Student: What is the target, and where does the binder sit?

Tutor: It is PtsN, a PTS IIA-like nitrogen-regulatory protein from Sebaldella. A 63-residue minibinder lays two helices across a site formed from helices, strands and loops. All structures and effects here are computed, with no experimental confirmation.

Student: The target sequence is: MSTGLLKKENIILDMDTEKKDEVIVSLAGKLQKEGIVTNFDGFLKDIYAREEMDNTAVGFGVAIPHGKSEWIKDARLAFARLTKEINWGDEDEYVKYVFLIAVPAGEASKHIEVLAGLSQKILDEKFREKLDTASLEEVLEMING

The starting binder is: MSEEAREELEEGLEAIEELRNKVMKNEKFRKPGRKFVQILMDLLEDEIEEFEAEEAAEAEEEQ

Co-folded model of the target and the binder:
Amino acid sequence: MSTGLLKKENIILDMDTEKKDEVIVSLAGKLQKEGIVTNFDGFLKDIYAREEMDNTAVGFGVAIPHGKSEWIKDARLAFARLTKEINWGDEDEYVKYVFLIAVPAGEASKHIEVLAGLSQKILDEKFREKLDTASLEEVLEMING
Amino acid sequence: MSEEAREELEEGLEAIEELRNKVMKNEKFRKPGRKFVQILMDLLEDEIEEFEAEEAAEAEEEQ
Repeated sequence: MSTGLLKKENIILDMDTEKKDEVIVSLAGKLQKEGIVTNFDGFLKDIYAREEMDNTAVGFGVAIPHGKSEWIKDARLAFARLTKEINWGDEDEYVKYVFLIAVPAGEASKHIEVLAGLSQKILDEKFREKLDTASLEEVLEMING
Repeated sequence: MSEEAREELEEGLEAIEELRNKVMKNEKFRKPGRKFVQILMDLLEDEIEEFEAEEAAEAEEEQ
């Protein structure tokens, strides 16, 4: 049972794509299907406005695209593990794990402690090694726990 | 900005500072860790600006 920011329906395991846009759009689509997005195009615009300023590849095969948006009702994460590393922007910025972060505008402060905690987990090599083979239930526990 | 929102912002900033301190202690985390810190600060940007504007206005009224 999970009450954290990541829900089972917002996880995509072993996504086979070479396109950054497909990953972002698919994850945002999961959040829309869950019902927390009130304007999909508006939400995507907010995500891309941020991504275009400085892409969100953080290293270690991880990217964290995000949208602070008036079109988000509740804070959420969506997660994708890709079948292979793909280019996220600049040369040598390859990504295999993508965490989409959605926060309602003006409410980011409510979730920063959880997101900082997630950041610390991602910096841990053993956490990243487990992500490579984790089942859907394991991903849920690792990210929400 | 409400008192609850101010407290949440302060707690969020403390959490980011704690992350920053941990990142600085391990050189192999320094670049990815700084990017995490920057992204979290970016998320708070509007709330920080609102807080700072309210403090400036309150300081002028108290003078």

Each mutant alters the binder and is compared with the incumbent, the best design so far. What about L43D with D46E? In the second helix, L43 touches the target's H66, I112 and K68 backbone, and D46 forms a salt bridge with K68.

Tutor: The pair is predicted to weaken binding greatly, and no reliable pose emerges. Glutamate keeps the charge at 46, so the likelier culprit is aspartate in leucine's nonpolar surroundings.

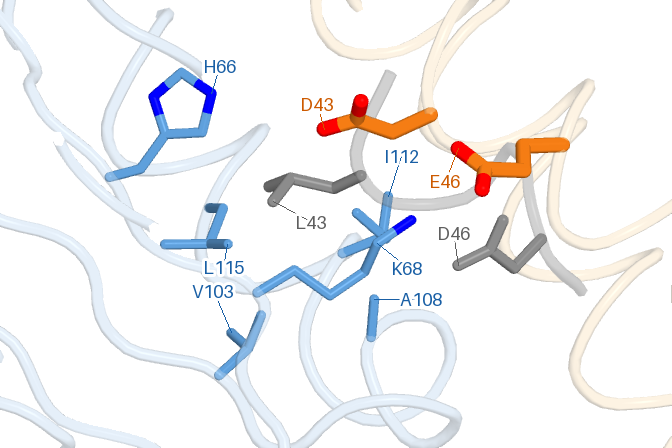
L43D and D46E overlaid on the earlier pose near H66, K68 and I112, with old side chains gray, new ones orange and target residues blue. Only one of the repeated predictions is pictured each time, with dashes for its possible hydrogen bonds; the discussion ignores those that don't recur across predictions.

Student: And A15M with F36S? A15, in the first helix, touches the target's E113, while F36, in the second, rests against V58, I64, S119, I122 and L123.

Tutor: Predicted binding weakens sharply, with no trustworthy placement. A small polar serine probably leaves that hydrophobic patch uncovered, though methionine may contribute.

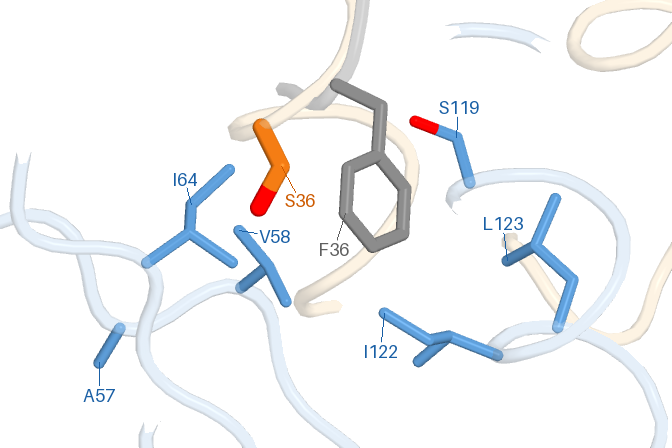
F36S overlaid on the earlier pose, among target V58, I64, I122 and L123.

Student: What of E11P with P32T? E11 lies near the target's like-charged E113, and P32 touches F60.

Tutor: Predicted binding stays about level. P11 touches E113, while T32 hydrogen-bonds to the V58 backbone and contacts V58, F60 and L123. Relief from repulsion may be offset by proline straining the first helix.

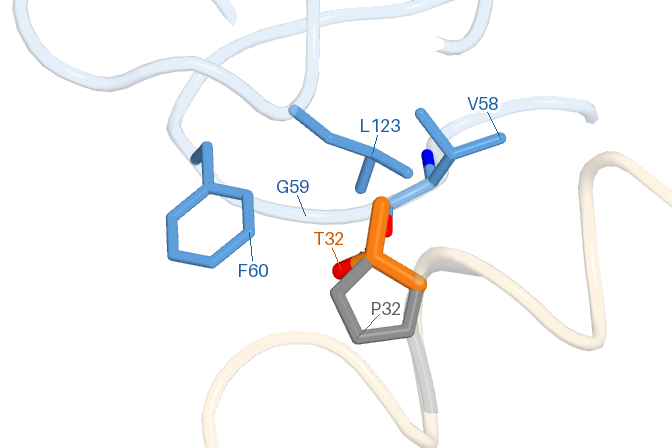
P32T beside target V58, F60 and L123.

Student: How about L9F with L44N? L9 only grazes the target's S109, whereas L44 sits against A108, S109 and I112.

Tutor: These are predicted to weaken binding severely, leaving the pose uncertain. Asparagine is probably too polar to cover I112, but F9 could share the blame.

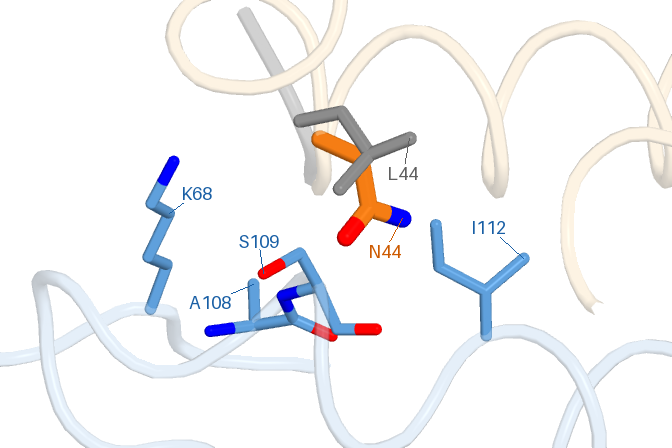
L44N near target A108, S109 and I112.

Student: Take I39L with E47K. I39 touches the target's T56, I64 and H66. E47 touches G106 and hydrogen-bonds to S109 and the backbone of A108 and S109.

Tutor: There is little predicted change. L39 keeps I64 and H66 and trades T56 for I101, while K47 loses the hydrogen bonds. New links from binder E8 to target S109 and binder K31 to target E93 may compensate.

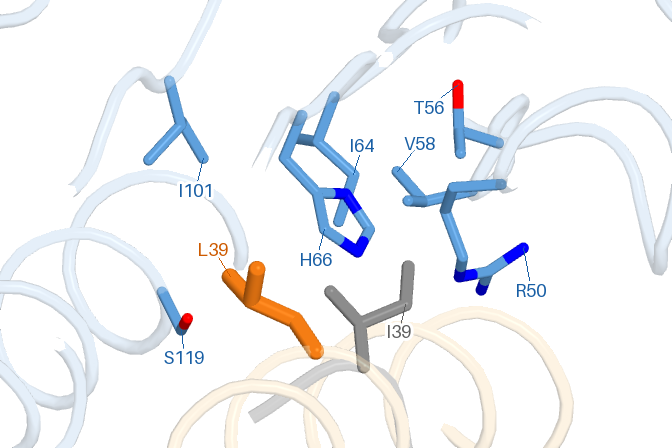
I39L among target T56, I64, H66 and I101.

Student: What about E11R with F36T? That reverses the charge near the target's E113 and replaces the ring on the V58 and L123 patch.

Tutor: The mutant is predicted to weaken binding greatly and has no dependable pose. Arginine should suit E113, so I suspect threonine, which, like serine, is small and polar.

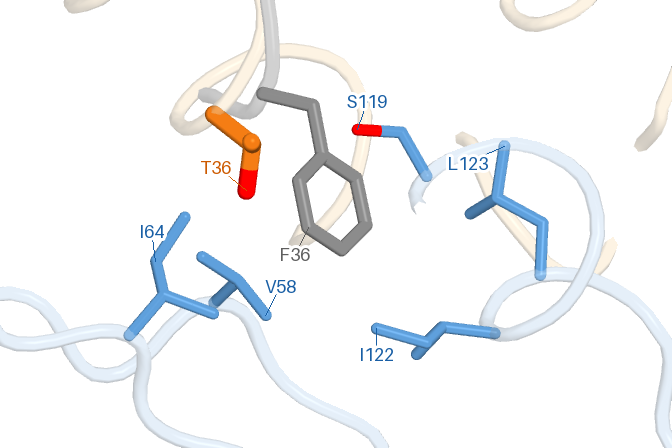
F36T overlaid on the earlier pose, among target V58, I64, I122 and L123.

Student: And E8N with E47R? E8 touches the target's S109 and K110, and E47 hydrogen-bonds around A108 and S109.

Tutor: Binding is predicted to weaken. N8 keeps both neighbours, but R47 hydrogen-bonds only to the G106 backbone, and binder L40 and L44 lose target I112 and A108, respectively. Since lysine at 47 is tolerated in another pairing, that lost packing may matter more than charge.

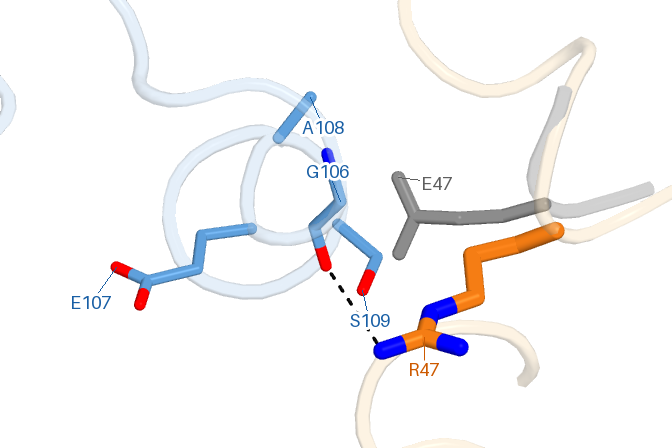
E47R beside target G106, A108 and S109.

Student: What happens with K28I and L43F? K28, in the binder's loop, skims the target's F60, and L43 lies against H66 and I112.

Tutor: Predicted binding weakens considerably. Yet I28 now meets F60, and F43 adds packing with K68, V103 and L115. Binder D42 and E47 each lose a hydrogen bond to the target backbone, so the ring may be displacing its neighbours.

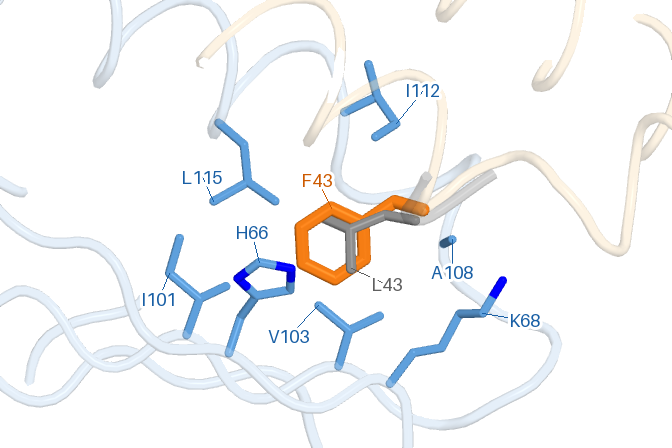
L43F among target H66, K68, V103, I112 and L115.

Student: Consider K35L with I39L. K35 hydrogen-bonds to the target's N55 and A57 backbone and touches A57 and V58; I39 meets T56, I64 and H66.

Tutor: The prediction hardly moves. L35 keeps only V58, and L39 keeps I64 and H66. The lysine's hydrogen bonds appear dispensable, perhaps because water can replace them.

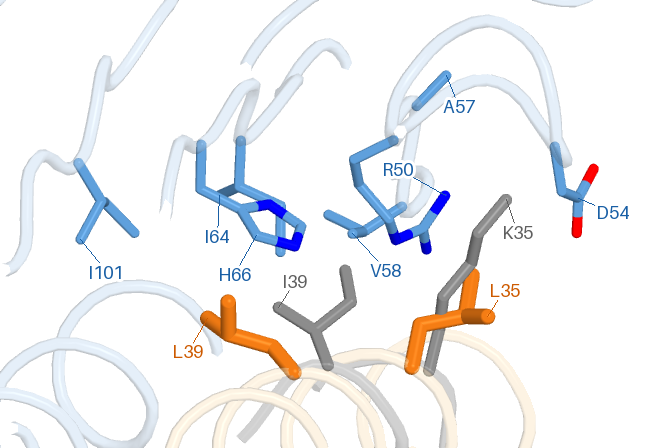
K35L and I39L near target A57, V58, I64 and H66.

Student: And F36L with D42P? F36 covers the hydrophobic patch, while D42 pairs with the target's R50 and makes a backbone hydrogen bond to K68.

Tutor: Together they are predicted to weaken binding. L36 retains V58, S119 and L123 but loses I64 and I122. P42 keeps the backbone bond without the salt bridge and may distort the helix, so leucine cannot be judged alone.

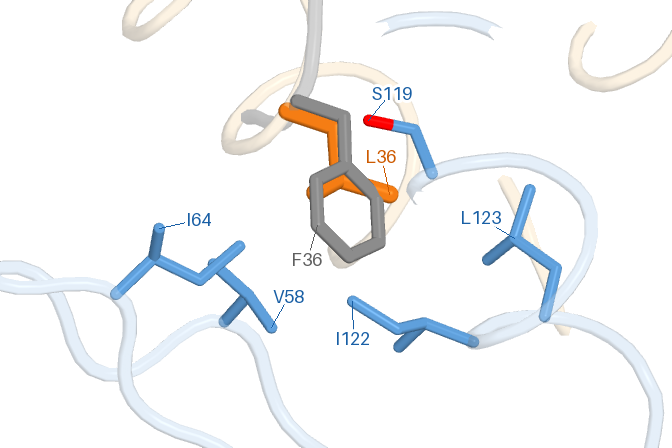
F36L among target V58, I64, I122 and L123.

Student: What about G12F with L19F in the first helix? G12 brushes the target's I112, and L19 rests on Q120.

Tutor: A large weakening is predicted. F12 reaches I112 and A116, and F19 lies on L123 instead, while binder E8 leaves target S109 and K110. The added bulk probably shifts the helix.

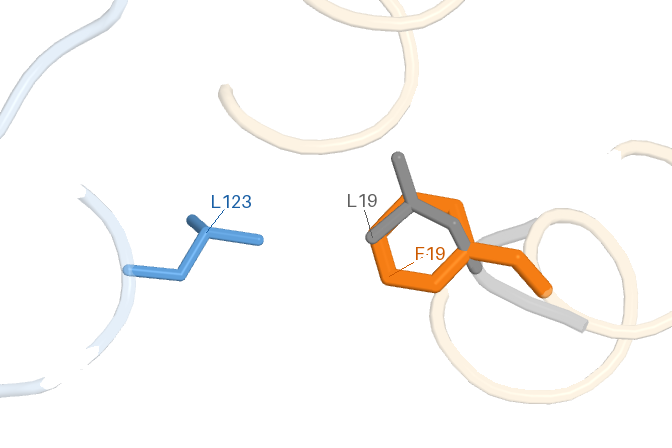
L19F near target L123, with the old binder overlaid on the new pose.

Student: How does E8D with F36I fare? E8 touches the target's S109 and K110, and F36 spans the patch from V58 to L123.

Tutor: This pair is predicted to strengthen binding and becomes the incumbent. D8 touches S109, and I36 contacts V58, I64, S119 and L123. Isoleucine may fit more comfortably while staying hydrophobic, but the shorter contact lists don't explain the gain, and either mutation could be responsible.

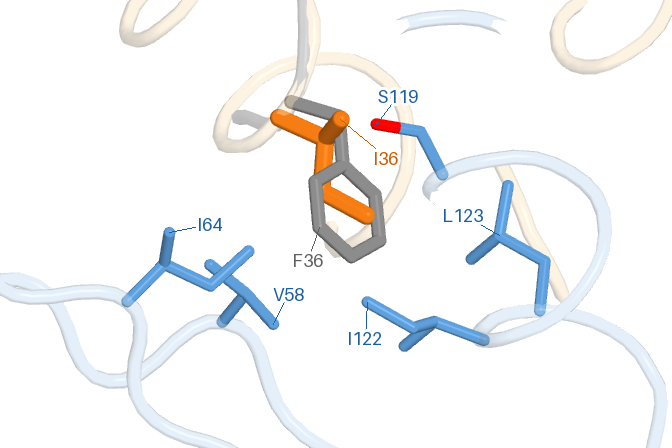
F36I among target V58, I64, S119 and L123.

Student: On that background, what about G12E with I39L? G12 is just within reach of the target's I112, and I39 touches T56, I64 and H66.

Tutor: Binding is predicted to weaken drastically, with no credible pose. I39L appears in earlier neutral mutants, which points toward glutamate forcing a charge against I112.

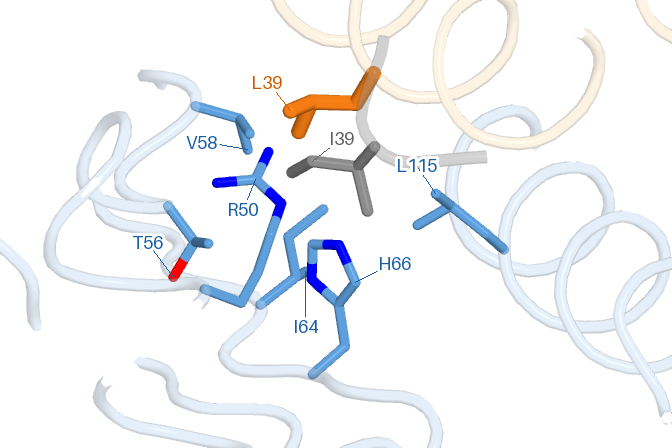
I39L near target T56, I64 and H66.

Student: And L9F with E47F? L9 grazes the target's S109, while E47 touches G106 and E107 and hydrogen-bonds at A108 and S109.

Tutor: They are predicted to weaken binding substantially. F9 still only grazes S109, and F47 touches G106 and S109 without hydrogen bonds. As with E47R, binder L40 and L44 lose target I112 and A108, suggesting that bulk at 47 unseats the helix, although both mutants carrying L9F do poorly.

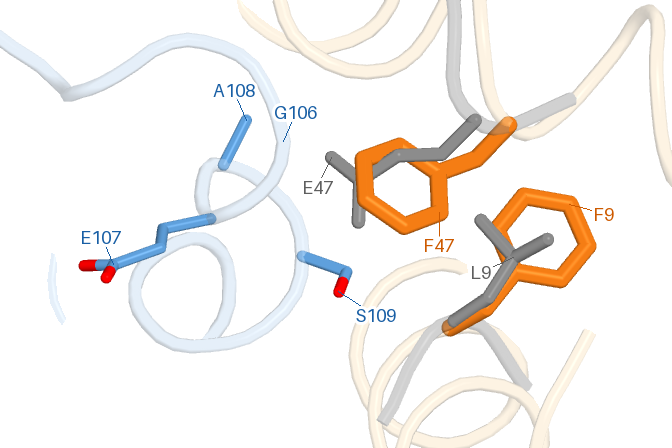
E47F and L9F near target G106, A108 and S109.

Student: What of G12A with F29I? G12 has its faint contact with the target's I112, and F29, in the loop, rests on F60.

Tutor: These are predicted to strengthen binding, so the new incumbent carries them alongside D8 and I36. A12 nestles against S109 and I112, I29 reaches both F60 and L123, and binder K35 gains a salt bridge with target D54. Alanine favors helices and probably fills a gap too tight for phenylalanine or glutamate, but the credit cannot be divided.

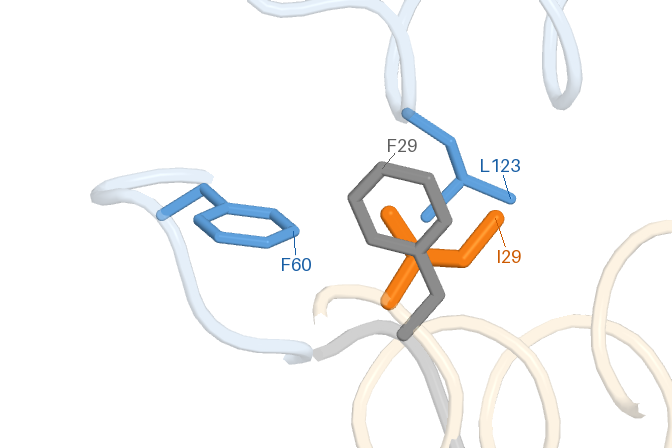
F29I beside target F60 and L123.

Student: How about L9V with L44I? L9 skims the target's S109, and L44 covers A108, S109 and I112.

Tutor: Predicted binding is essentially unchanged. Both replacements keep those contacts, consistent with isoleucine preserving the nonpolar cover that asparagine would not.

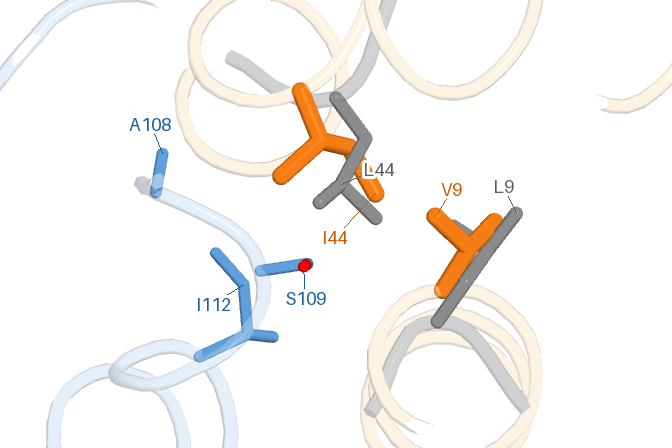
L44I and L9V near target A108, S109 and I112.

Student: And E18R with K35A? E18 has no steady partner on the target, while K35 engages D54, N55, A57 and V58.

Tutor: The predicted effect is roughly neutral. R18 forms a salt bridge with E113, and A35 keeps only V58. Gain and loss may cancel, though K35L also suggests the lysine is optional.

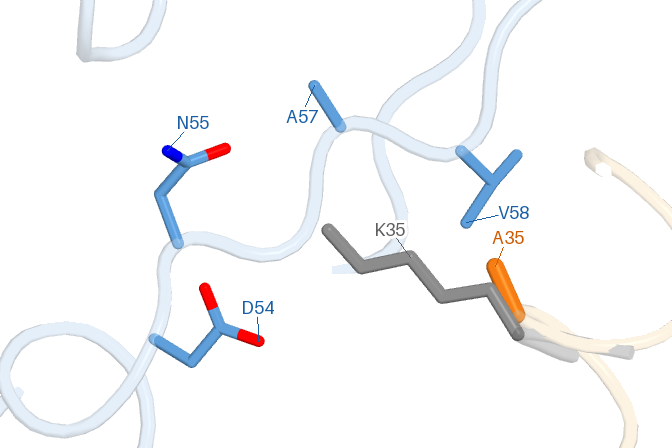
K35A near target D54, N55, A57 and V58.

Student: What about L19M with I39Q? L19 touches the target's Q120, and I39 sits against I64 and H66.

Tutor: Binding is predicted to weaken markedly. M19 spreads across A116, S119, Q120 and L123, but Q39 abandons I64 and H66 to hydrogen-bond with the N55 backbone. Binder A12, A15 and I16 also lose contacts. A polar 39 probably sacrifices useful packing, though methionine may move the first helix too.

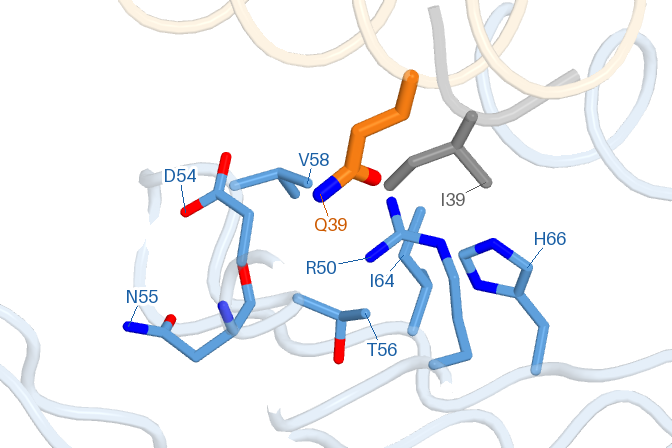
I39Q near target N55, I64 and H66.

Student: Which design is best overall?

Tutor: The incumbent carrying E8D, G12A, F29I and F36I, which is predicted to bind far more strongly than the start. Its sequence is: MSEEAREDLEEALEAIEELRNKVMKNEKIRKPGRKIVQILMDLLEDEIEEFEAEEAAEAEEEQ

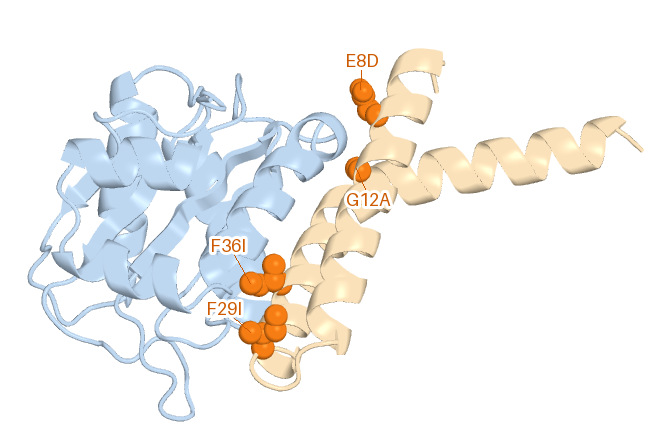
The final complex, with the target pale blue, the binder pale orange and side chains that differ from the start as orange spheres.

Student: So what does this target want from a binder?

Tutor: The predictions favor medium-sized hydrophobic side chains along the second helix, with the caveat that every mutation comes paired. That means isoleucine at 36 against the target's V58 and L123, isoleucine or leucine at 39 against I64 and H66, leucine at 43 against H66 and I112, and leucine or isoleucine at 44 against A108 and I112. Binder L40, never varied, covers target I112, L115 and A116.

They also favor alanine at 12 facing the target's I112 together with isoleucine at 29 facing F60 and L123, and aspartate at 8 in the company of I36. Glutamate at 47 suits the backbone at target A108 and S109, although lysine can be tolerated. Binder positions 11, 32 and 35 seem more forgiving.

The changes to avoid, by these predictions, are polar residues at 36, 39, 43 or 44, glutamate at 12, arginine at 47, and aromatic rings at 12, 43 or 47, with rings at 9 and 19 also suspect. A snug nonpolar fit appears to matter more than extra contacts.